Side-chain replacements in a nanobody against a Ner DNA-binding protein

The target was the Ner winged helix-turn-helix DNA-binding domain-containing protein from Idiomarina.

Target sequence: MNNKSCKKARVAPGPASDMHPADVKCALEKAGWSLRQLSKKHNLSPSAFAKALVTRVPRLQKIIADELGINPWDIWPSRYDAQNNPIKFKRGRKPKNYSTESRHQGQGAAS

Starting nanobody, numbered sequentially along the chain: EVQLLESGGGEVQPGGSLRLSCAASGFTISDYIMSWYRQAPGKQREWVSTIFRGGITRYAESVKGRFTISRDNAKNTLYLQMSSLRAEDTAVYYCAKGVYTDLSATDPRAYDYWGQGTLVTVKP

Computed backbone of the complex, before any changes:
Amino acid sequence: MNNKSCKKARVAPGPASDMHPADVKCALEKAGWSLRQLSKKHNLSPSAFAKALVTRVPRLQKIIADELGINPWDIWPSRYDAQNNPIKFKRGRKPKNYSTESRHQGQGAAS
Amino acid sequence: EVQLLESGGGEVQPGGSLRLSCAASGFTISDYIMSWYRQAPGKQREWVSTIFRGGITRYAESVKGRFTISRDNAKNTLYLQMSSLRAEDTAVYYCAKGVYTDLSATDPRAYDYWGQGTLVTVKP
Repeated sequence: MNNKSCKKARVAPGPASDMHPADVKCALEKAGWSLRQLSKKHNLSPSAFAKALVTRVPRLQKIIADELGINPWDIWPSRYDAQNNPIKFKRGRKPKNYSTESRHQGQGAAS
Repeated sequence: EVQLLESGGGEVQPGGSLRLSCAASGFTISDYIMSWYRQAPGKQREWVSTIFRGGITRYAESVKGRFTISRDNAKNTLYLQMSSLRAEDTAVYYCAKGVYTDLSATDPRAYDYWGQGTLVTVKP
């Protein structure tokens, strides 16, 4: 099937150093995969790889990179450290039962 | 005996265009990551653009939309089409051959052979 229509979607651009999500999607389609097909191949929800284009999901990033034949740090430099390891979230990311006012605190601070 | 031979540099007015060529011998360019780097006087060598084996291209933010990397596999030649040139584009431009490594394409250590460079001067 001819994969010629790689129109940019209306999606917020990521960090300037990273490949634009639309370009990643286009590259995958040229390699023979829609995001939905790739999600189905890996027994994931239909939106799993679409979310991985805009959020840090190292396992899915590696899958995309493998399909494209390039390293994931060449697609998303902002998501990897100087040793090409995924940048990890701070330990507090997992507990979400703390105050929902985290944004309230940051919103009120000048610094 | 890998060789990379850049050409096409010269003087150009702001807003002008140039096409750089890098003739490769001793290897097949489509088998490797190929990049352009540049070095302005007194500055470190700076990544410009990469073309990966499958044809995906990446660009430094400062050149996106103005420069296009391409290759002609039949001629074993890498190109950099430069347009809308600016004074800050003045530099020696280098062609580089990558190896299969876990290094970033923007890391100069990913490259085992470099050309001698071709000078691009954008006049005021």

All structures and changes in binding described here were predicted, and none was measured.

1. Binder Asp102 was changed to Met, Leu103 to His and Thr106 to His. The backbones of Asp102 and Leu103 had hydrogen-bonded to target Trp73, and that of Asp102 also to Asn84. This mutant was predicted to be a far worse binder than the starting design. It had no reliable pose, perhaps because the replacements disturbed the shape of CDR3.

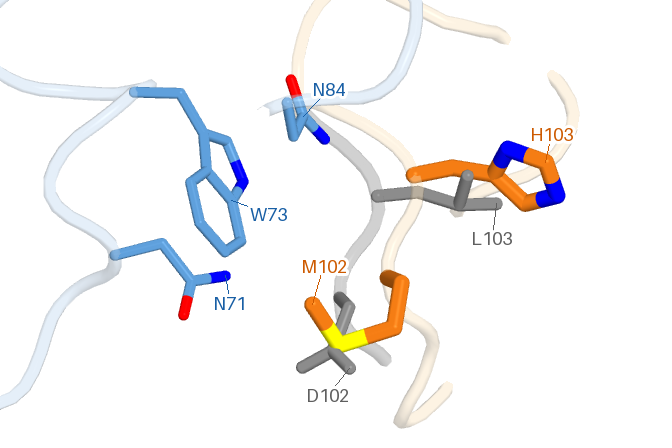
Asp102 to Met and Leu103 to His on the earlier pose, with old side chains gray, new ones orange and target Asn71, Trp73 and Asn84 blue. Throughout, dashed lines are the polar contacts of just the one model drawn; the description keeps to bonds found in a majority of the models.

2. Binder Ile56 went to His, Thr101 to Ile and Thr106 to Ile. Ile56 had rested against target Ala27, Leu68 and Ile70, while the Thr101 backbone bonded to target Asn71. Following these replacements, the modelled complex was much less stable. Its geometry was uncertain, but polar histidine plausibly suited that hydrophobic patch poorly.

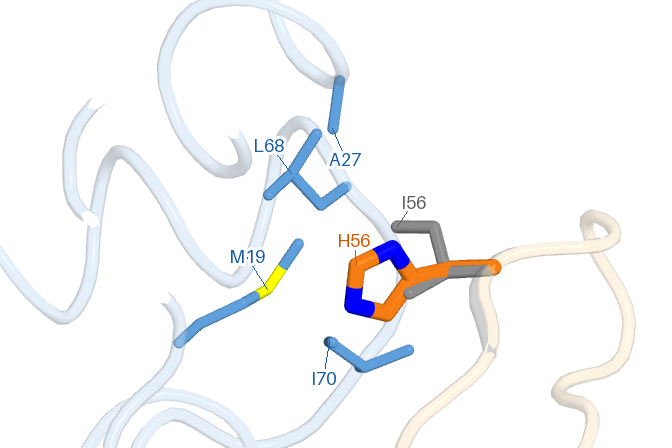
Ile56 to His on the earlier pose, beside target Ala27, Leu68 and Ile70.

3. The binder replacements were Ile56 to Val, Arg58 to Lys and Ser104 to Arg. Near Ile56 and its patch, Arg58 had touched target Met19 and bonded to the Ser17 and Asp74 backbones; Ser104 had only grazed the target. The computed effect on binding was strongly negative. No dependable pose emerged to show which replacement was responsible.

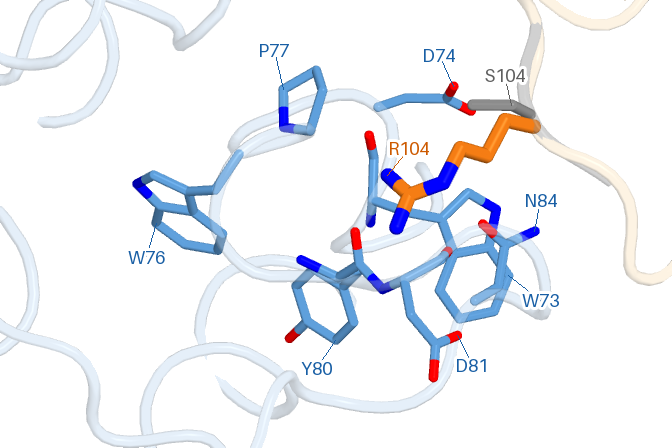
Ser104 to Arg on the earlier pose, near target Trp73, Asp74 and Asn84.

4. Binder Thr101 went to Pro, Leu103 to Glu and Ser104 to Asn, in the stretch whose backbone bonded to target Asn71 and Trp73. Placed in the running best, these shifted predicted binding very unfavorably. The new contacts were unclear, although proline, which lacks an amide hydrogen and restricts the backbone, may have disrupted that bonding.

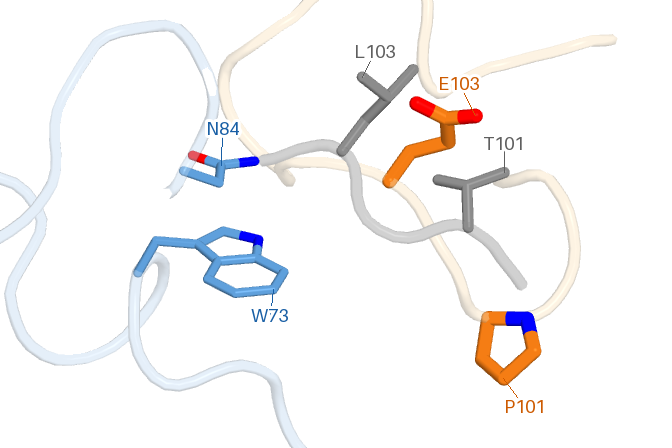
Thr101 to Pro and Leu103 to Glu on the earlier pose, near target Trp73 and Asn84.

5. Binder Arg58 was changed to Thr, Thr101 to Leu and Ala105 to His. Arg58 and the Ala105 backbone had bonded to target Asp74, and Thr101 to target Asn71. The binder bearing these replacements greatly underperformed the running best in the prediction and could not be placed reliably. Threonine was possibly too short to make arginine's contacts.

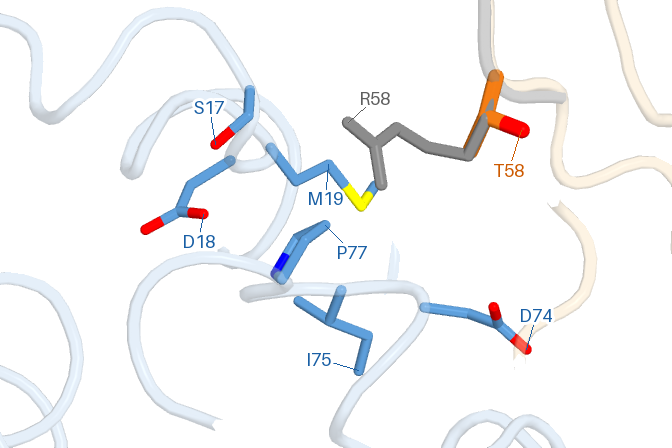
Arg58 to Thr on the earlier pose, near target Ser17, Met19 and Asp74.

6. Binder Arg58 went to Leu, Leu103 to Ile and Ser104 to Arg, at positions facing target Met19, Trp73 and Asp74. The combination was predicted to be roughly a wash and was not kept. Leu58 lay against target Met19 and Asp74, while Arg104 leaned on Trp73 and bonded to Asn84 and the Tyr80 and Asp81 backbones. These gains may have been offset by lost hydrogen bonds, including those from binder positions 102 and 103 to Trp73.

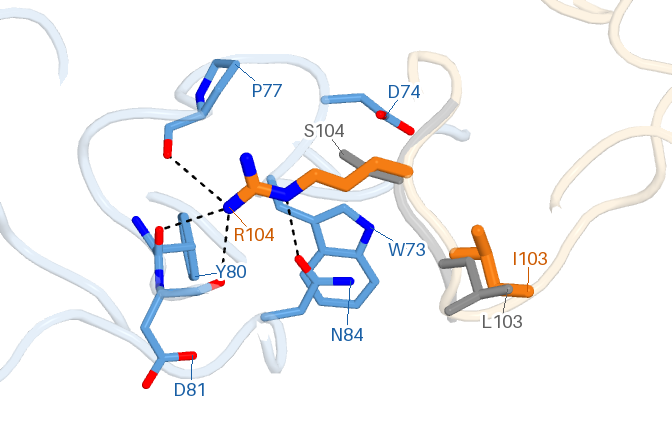
Ser104 to Arg and Leu103 to Ile, with target Trp73, Tyr80, Asp81 and Asn84.

7. The binder replacements were Ile33 to Phe, Arg58 to Lys and Asp102 to Ser. Ile33 had lacked a steady partner, whereas Arg58 had engaged target Ser17, Met19 and Asp74, and Asp102 target Trp73 and Asn84. The mutant was a worse predicted binder than the running best. Its pose was too uncertain to explain why.

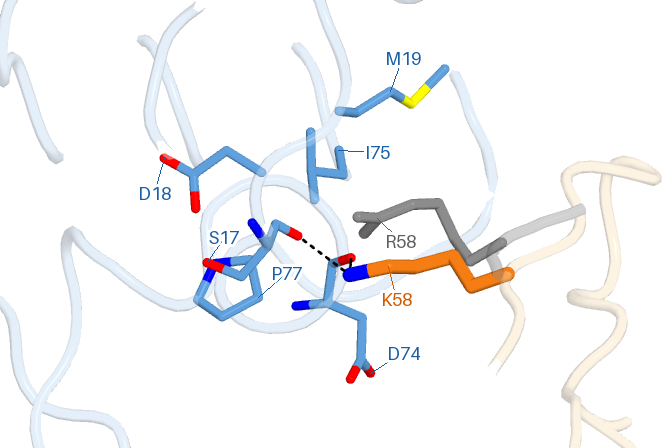
Arg58 to Lys, with target Ser17, Met19 and Asp74.

8. Binder Arg58 went to Tyr, Leu103 to Phe and Ala105 to Arg. Each old residue had hydrogen-bonded to target Trp73 or Asp74. Afterward, the computed complex was far less stable and had no well-defined arrangement. The rings and the much larger residue at 105 may have crowded the interface.

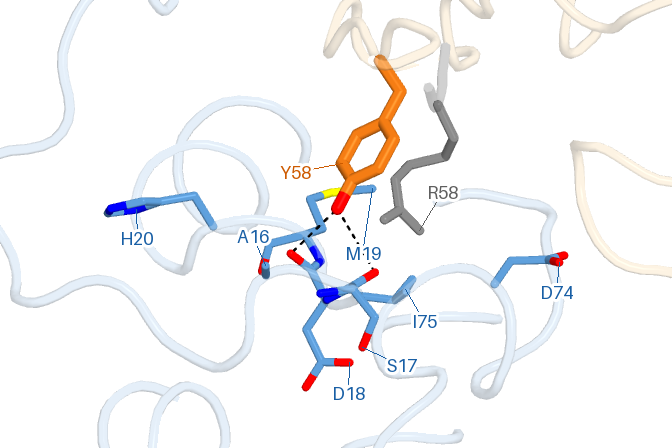
Arg58 to Tyr, with target Met19, His20 and Asp74.

9. Binder Gly54 was changed to Ala, Arg58 to Gln and Pro108 to Glu. Only Arg58 had made steady contact, with target Ser17, Met19 and Asp74. The expected effect on binding was sharply negative, and no pose was trustworthy. Loss of the charge at 58 seemed an insufficient explanation, since mutant 6 had tolerated leucine.

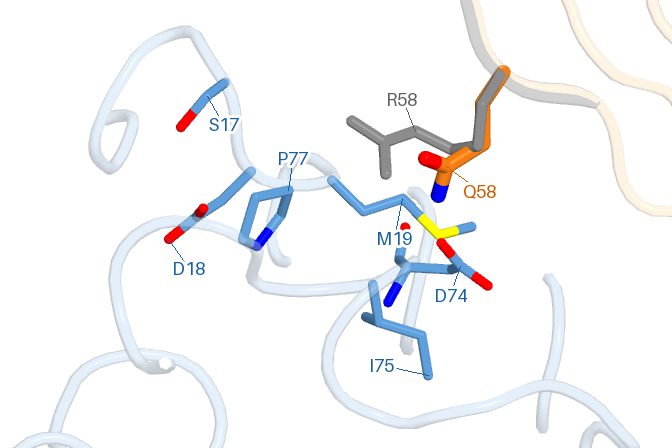
Arg58 to Gln on the earlier pose, near target Ser17, Met19 and Asp74.

10. Binder Ile56 went to Leu, Leu103 to Lys and Ala105 to Val. Ile56 had covered target Ala27, Leu68 and Ile70, and the other two had made backbone bonds to Trp73 and Asp74, respectively. Placed in the running best, the replacements shifted predicted binding favorably and were carried forward. Leu56 exchanged target Leu68 for Met19 and Asp23, and Val105 added packing against Asp74. Binder Phe52 also reached Met19, and Arg58 formed a salt bridge with Asp74. A closer fit there probably outweighed the lost backbone bonds to Trp73.

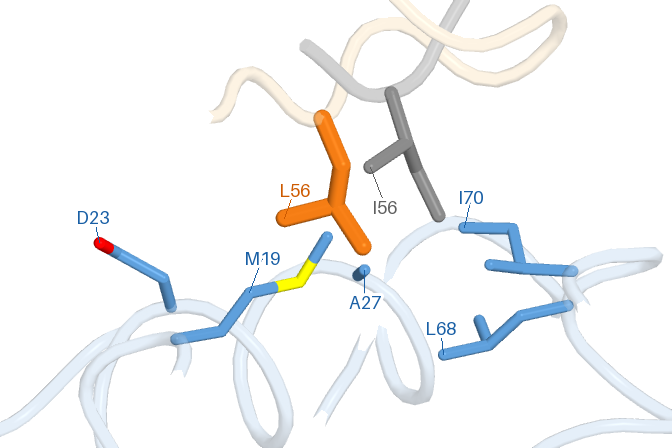
Ile56 to Leu, with target Met19, Asp23, Ala27 and Ile70.

11. The binder replacements were Leu56 to Tyr, Arg58 to Tyr and Tyr100 to Gln. Leu56 and Arg58 had shared target Met19, with Arg58 also paired to Asp74; Tyr100 had no regular contact. In the model, this binder fell far short of the running best and found no convincing pose. Two rings beside Met19 may have been too bulky, and tyrosine could not preserve the salt bridge.

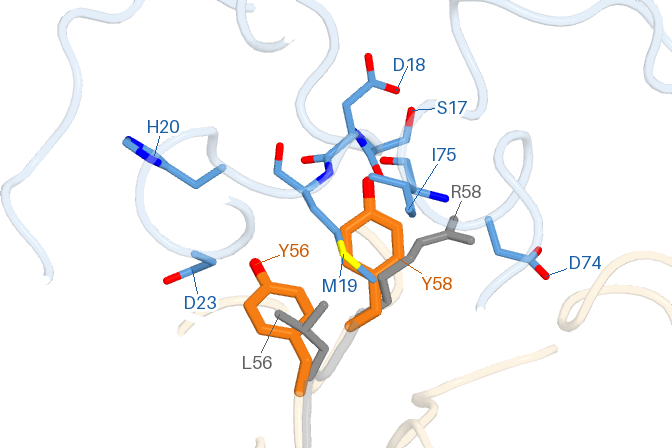
Leu56 to Tyr and Arg58 to Tyr on the earlier pose, near target Met19, Asp23 and Asp74.

12. Binder Arg53 went to Lys, Gly54 to Phe and Arg58 to Lys. Arg53 had bonded to the target's Gly69 backbone and Arg58 had met Met19, Asp74 and Pro77, while Gly54 lacked a steady partner. The set was a predicted improvement and was kept. Phe54 spread over target Ala27, Lys30, Ala31 and Leu68. Lys58 lay against Met19 and Asp74, bonding to the latter's backbone, and Lys53 only brushed Leu68. Burial of helical surface under the new ring was a likely cause, though it was not tested alone.

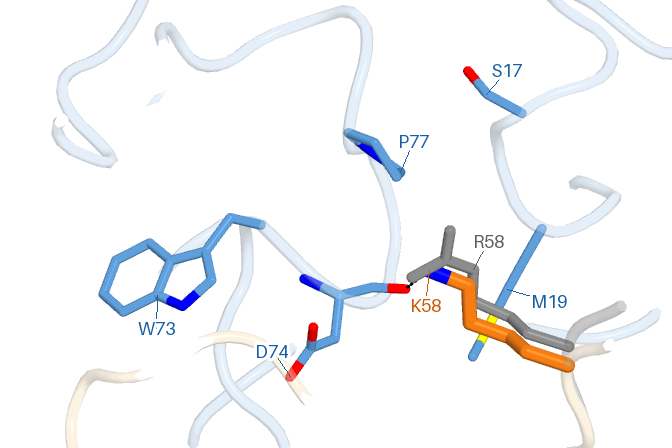
Arg58 to Lys, with target Met19, Asp74 and Pro77.

13. Binder Ile29 was changed to Leu, Ile33 to Tyr and Tyr100 to Pro. Ile33 had grazed target Gly69, and the others had no lasting contact. The resulting complex was predicted to be more stable, and this mutant became the running best. No new residue touched the target steadily, and binder Phe52 lost its contact with target Asp74, so the contacts did not explain the gain.

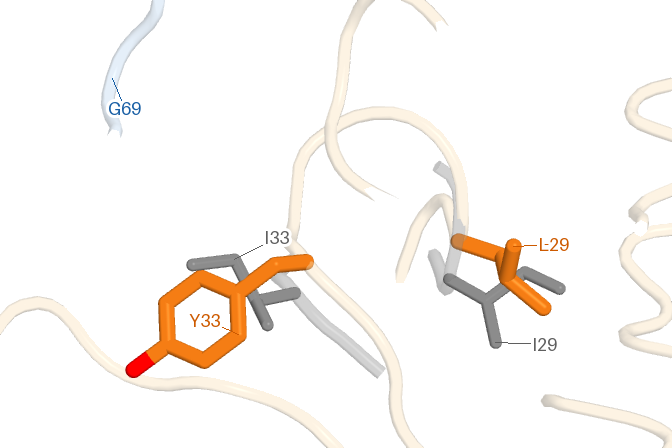
Ile33 to Tyr and Ile29 to Leu, with target Gly69.

14. Binder Met34 went to Ala, Leu56 to Tyr and Lys58 to Tyr. Met34 had no steady target partner, while the other two both lay on target Met19. The modelled effect on binding was strongly negative, with no reliable pose. As in mutant 11, the paired tyrosines may have been too large, and Ala34 may also have loosened the nanobody's core.

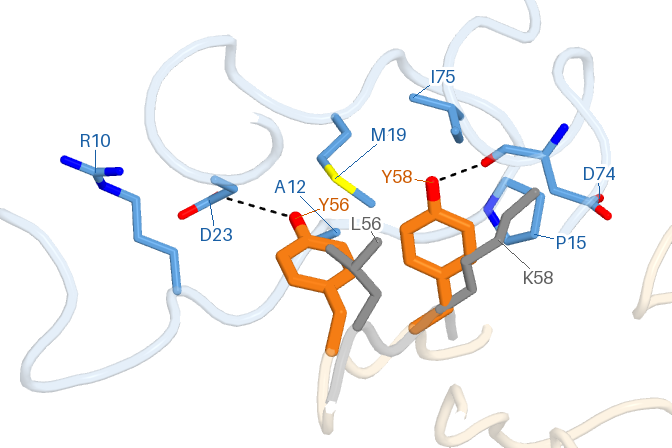
Leu56 to Tyr and Lys58 to Tyr, with target Met19, Asp23 and Asp74.

15. The binder replacements were Thr57 to Gly, Asp102 to Glu and Ser104 to Tyr. Thr57 had skimmed target Met19, Asp102 had bonded to target Trp73 and Asn84, and Ser104 by now bonded to target Asp74. Introduced into the running best, they shifted computed binding very unfavorably. The pose was unresolved, but tyrosine probably could not reproduce the small serine's hydrogen bond.

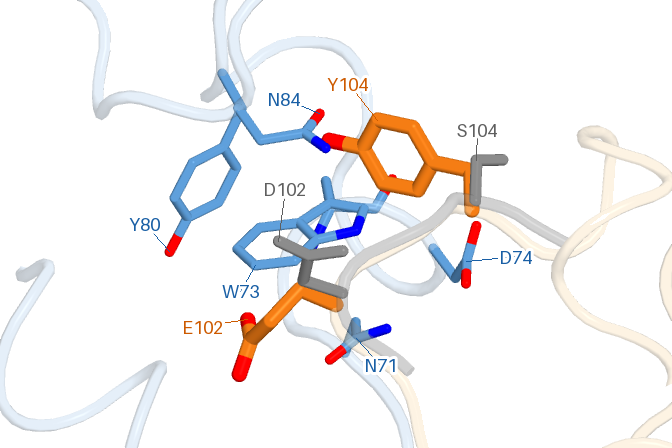
Ser104 to Tyr and Asp102 to Glu on the earlier pose, near target Trp73, Asp74 and Asn84.

16. Binder Phe54 went to Lys, Leu56 to Ile and Lys103 to Leu. Phe54 and Leu56 had covered the surface around target Ala27, and the Lys103 backbone had bonded to target Asn71. This binder was predicted to underperform the running best by a wide margin. Lys54 bonded to the target's Glu67 backbone in place of the ring's broad packing. Ile56 reached target Leu68 and Ile70, but binder Phe52 and Lys58 both left Met19. The lost hydrophobic contact was the probable cost.

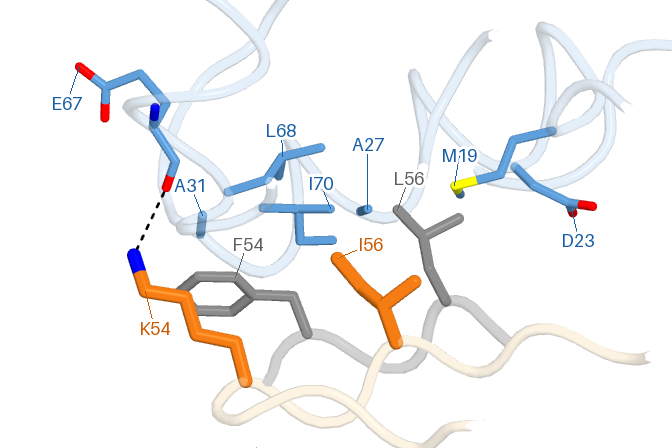
Leu56 to Ile and Phe54 to Lys, with target Met19, Ala27, Glu67 and Leu68.

17. Binder Leu56 was changed to Met, Lys58 to Tyr and Val105 to Ile. Together the old residues had contacted target Met19, Asp23, Ala27 and Asp74. The combination was predicted to be a large setback. Met56 and Tyr58 still touched Met19, and Tyr58 and Ile105 still bonded to Asp74, but the binder moved and its Phe52 lost Met19. The larger side chains may have displaced it from a snug fit.

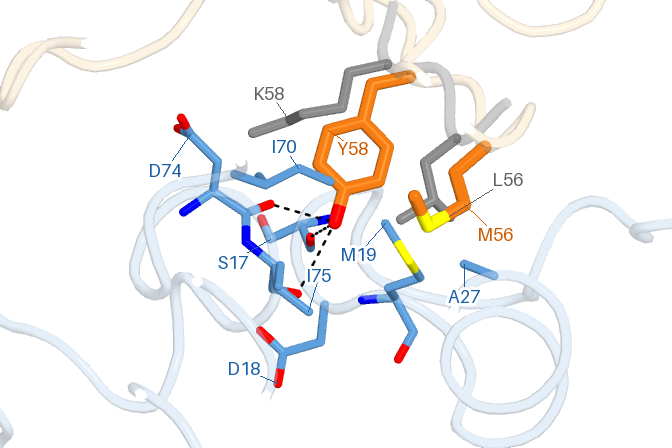
Leu56 to Met and Lys58 to Tyr, with target Met19, Ala27, Ile70 and Asp74.

18. Binder Phe52 went to Trp, Phe54 to Val and Leu56 to Lys. The old residues had covered a target surface that included Met19, Ala27, Leu68 and Ile70. The mutant was computed to be a far worse binder than the running best, without a credible pose. Removing one ring, enlarging another and introducing a charge plausibly spoiled the hydrophobic packing.

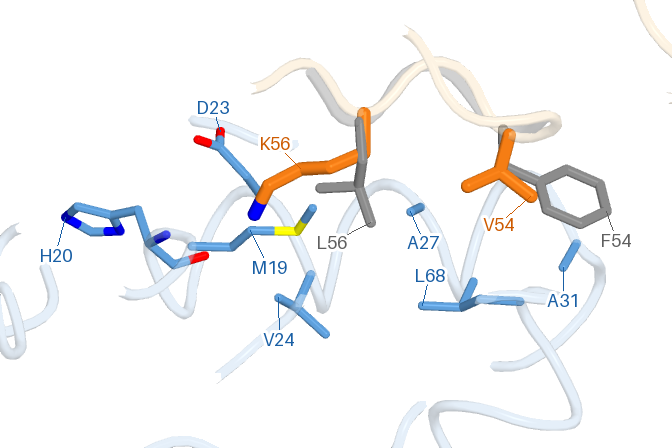
Leu56 to Lys and Phe54 to Val on the earlier pose, near target Met19, Ala27 and Leu68.

The overall best was mutant 13, which also carried the replacements of mutants 10 and 12 and was predicted to bind far better than the starting design.

Final sequence: EVQLLESGGGEVQPGGSLRLSCAASGFTLSDYYMSWYRQAPGKQREWVSTIFKFGLTKYAESVKGRFTISRDNAKNTLYLQMSSLRAEDTAVYYCAKGVPTDKSVTDPRAYDYWGQGTLVTVKP

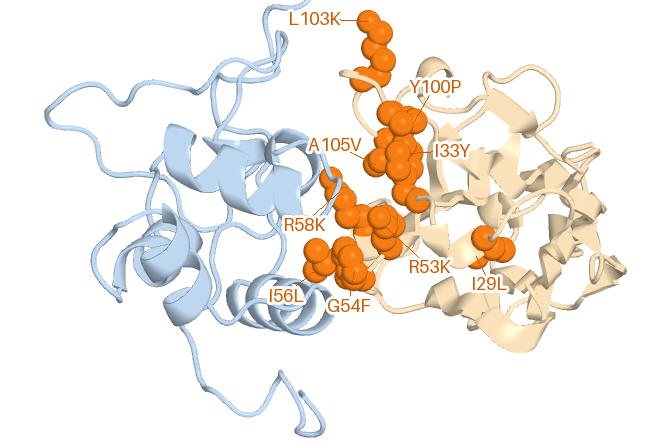
The final complex, with the target pale blue, the binder pale orange and side chains that differed from the start as orange spheres.

The predictions favored a hydrophobic CDR2 face, with binder Phe52 on target Met19 and Ile70, Phe54 on target Ala27, Lys30, Ala31 and Leu68, and Leu56 on target Met19, Asp23 and Ala27. At binder position 58 they favored a long, flexible lysine or arginine spanning target Met19 and Asp74, although leucine was tolerated once. CDR3 contributed mainly backbone hydrogen bonds: Thr101 and Lys103 to target Asn71, Asp102 to target Trp73 and Asn84, and the compact Val105 to target Asp74, which also bonded to binder Ser104.

The predictions disfavored mutants with tyrosine at binder position 58, an aromatic or charged residue at 56, or replacement of Phe54, Thr101 or Asp102. Because replacements always came in groups, these preferences for individual positions remained inferences.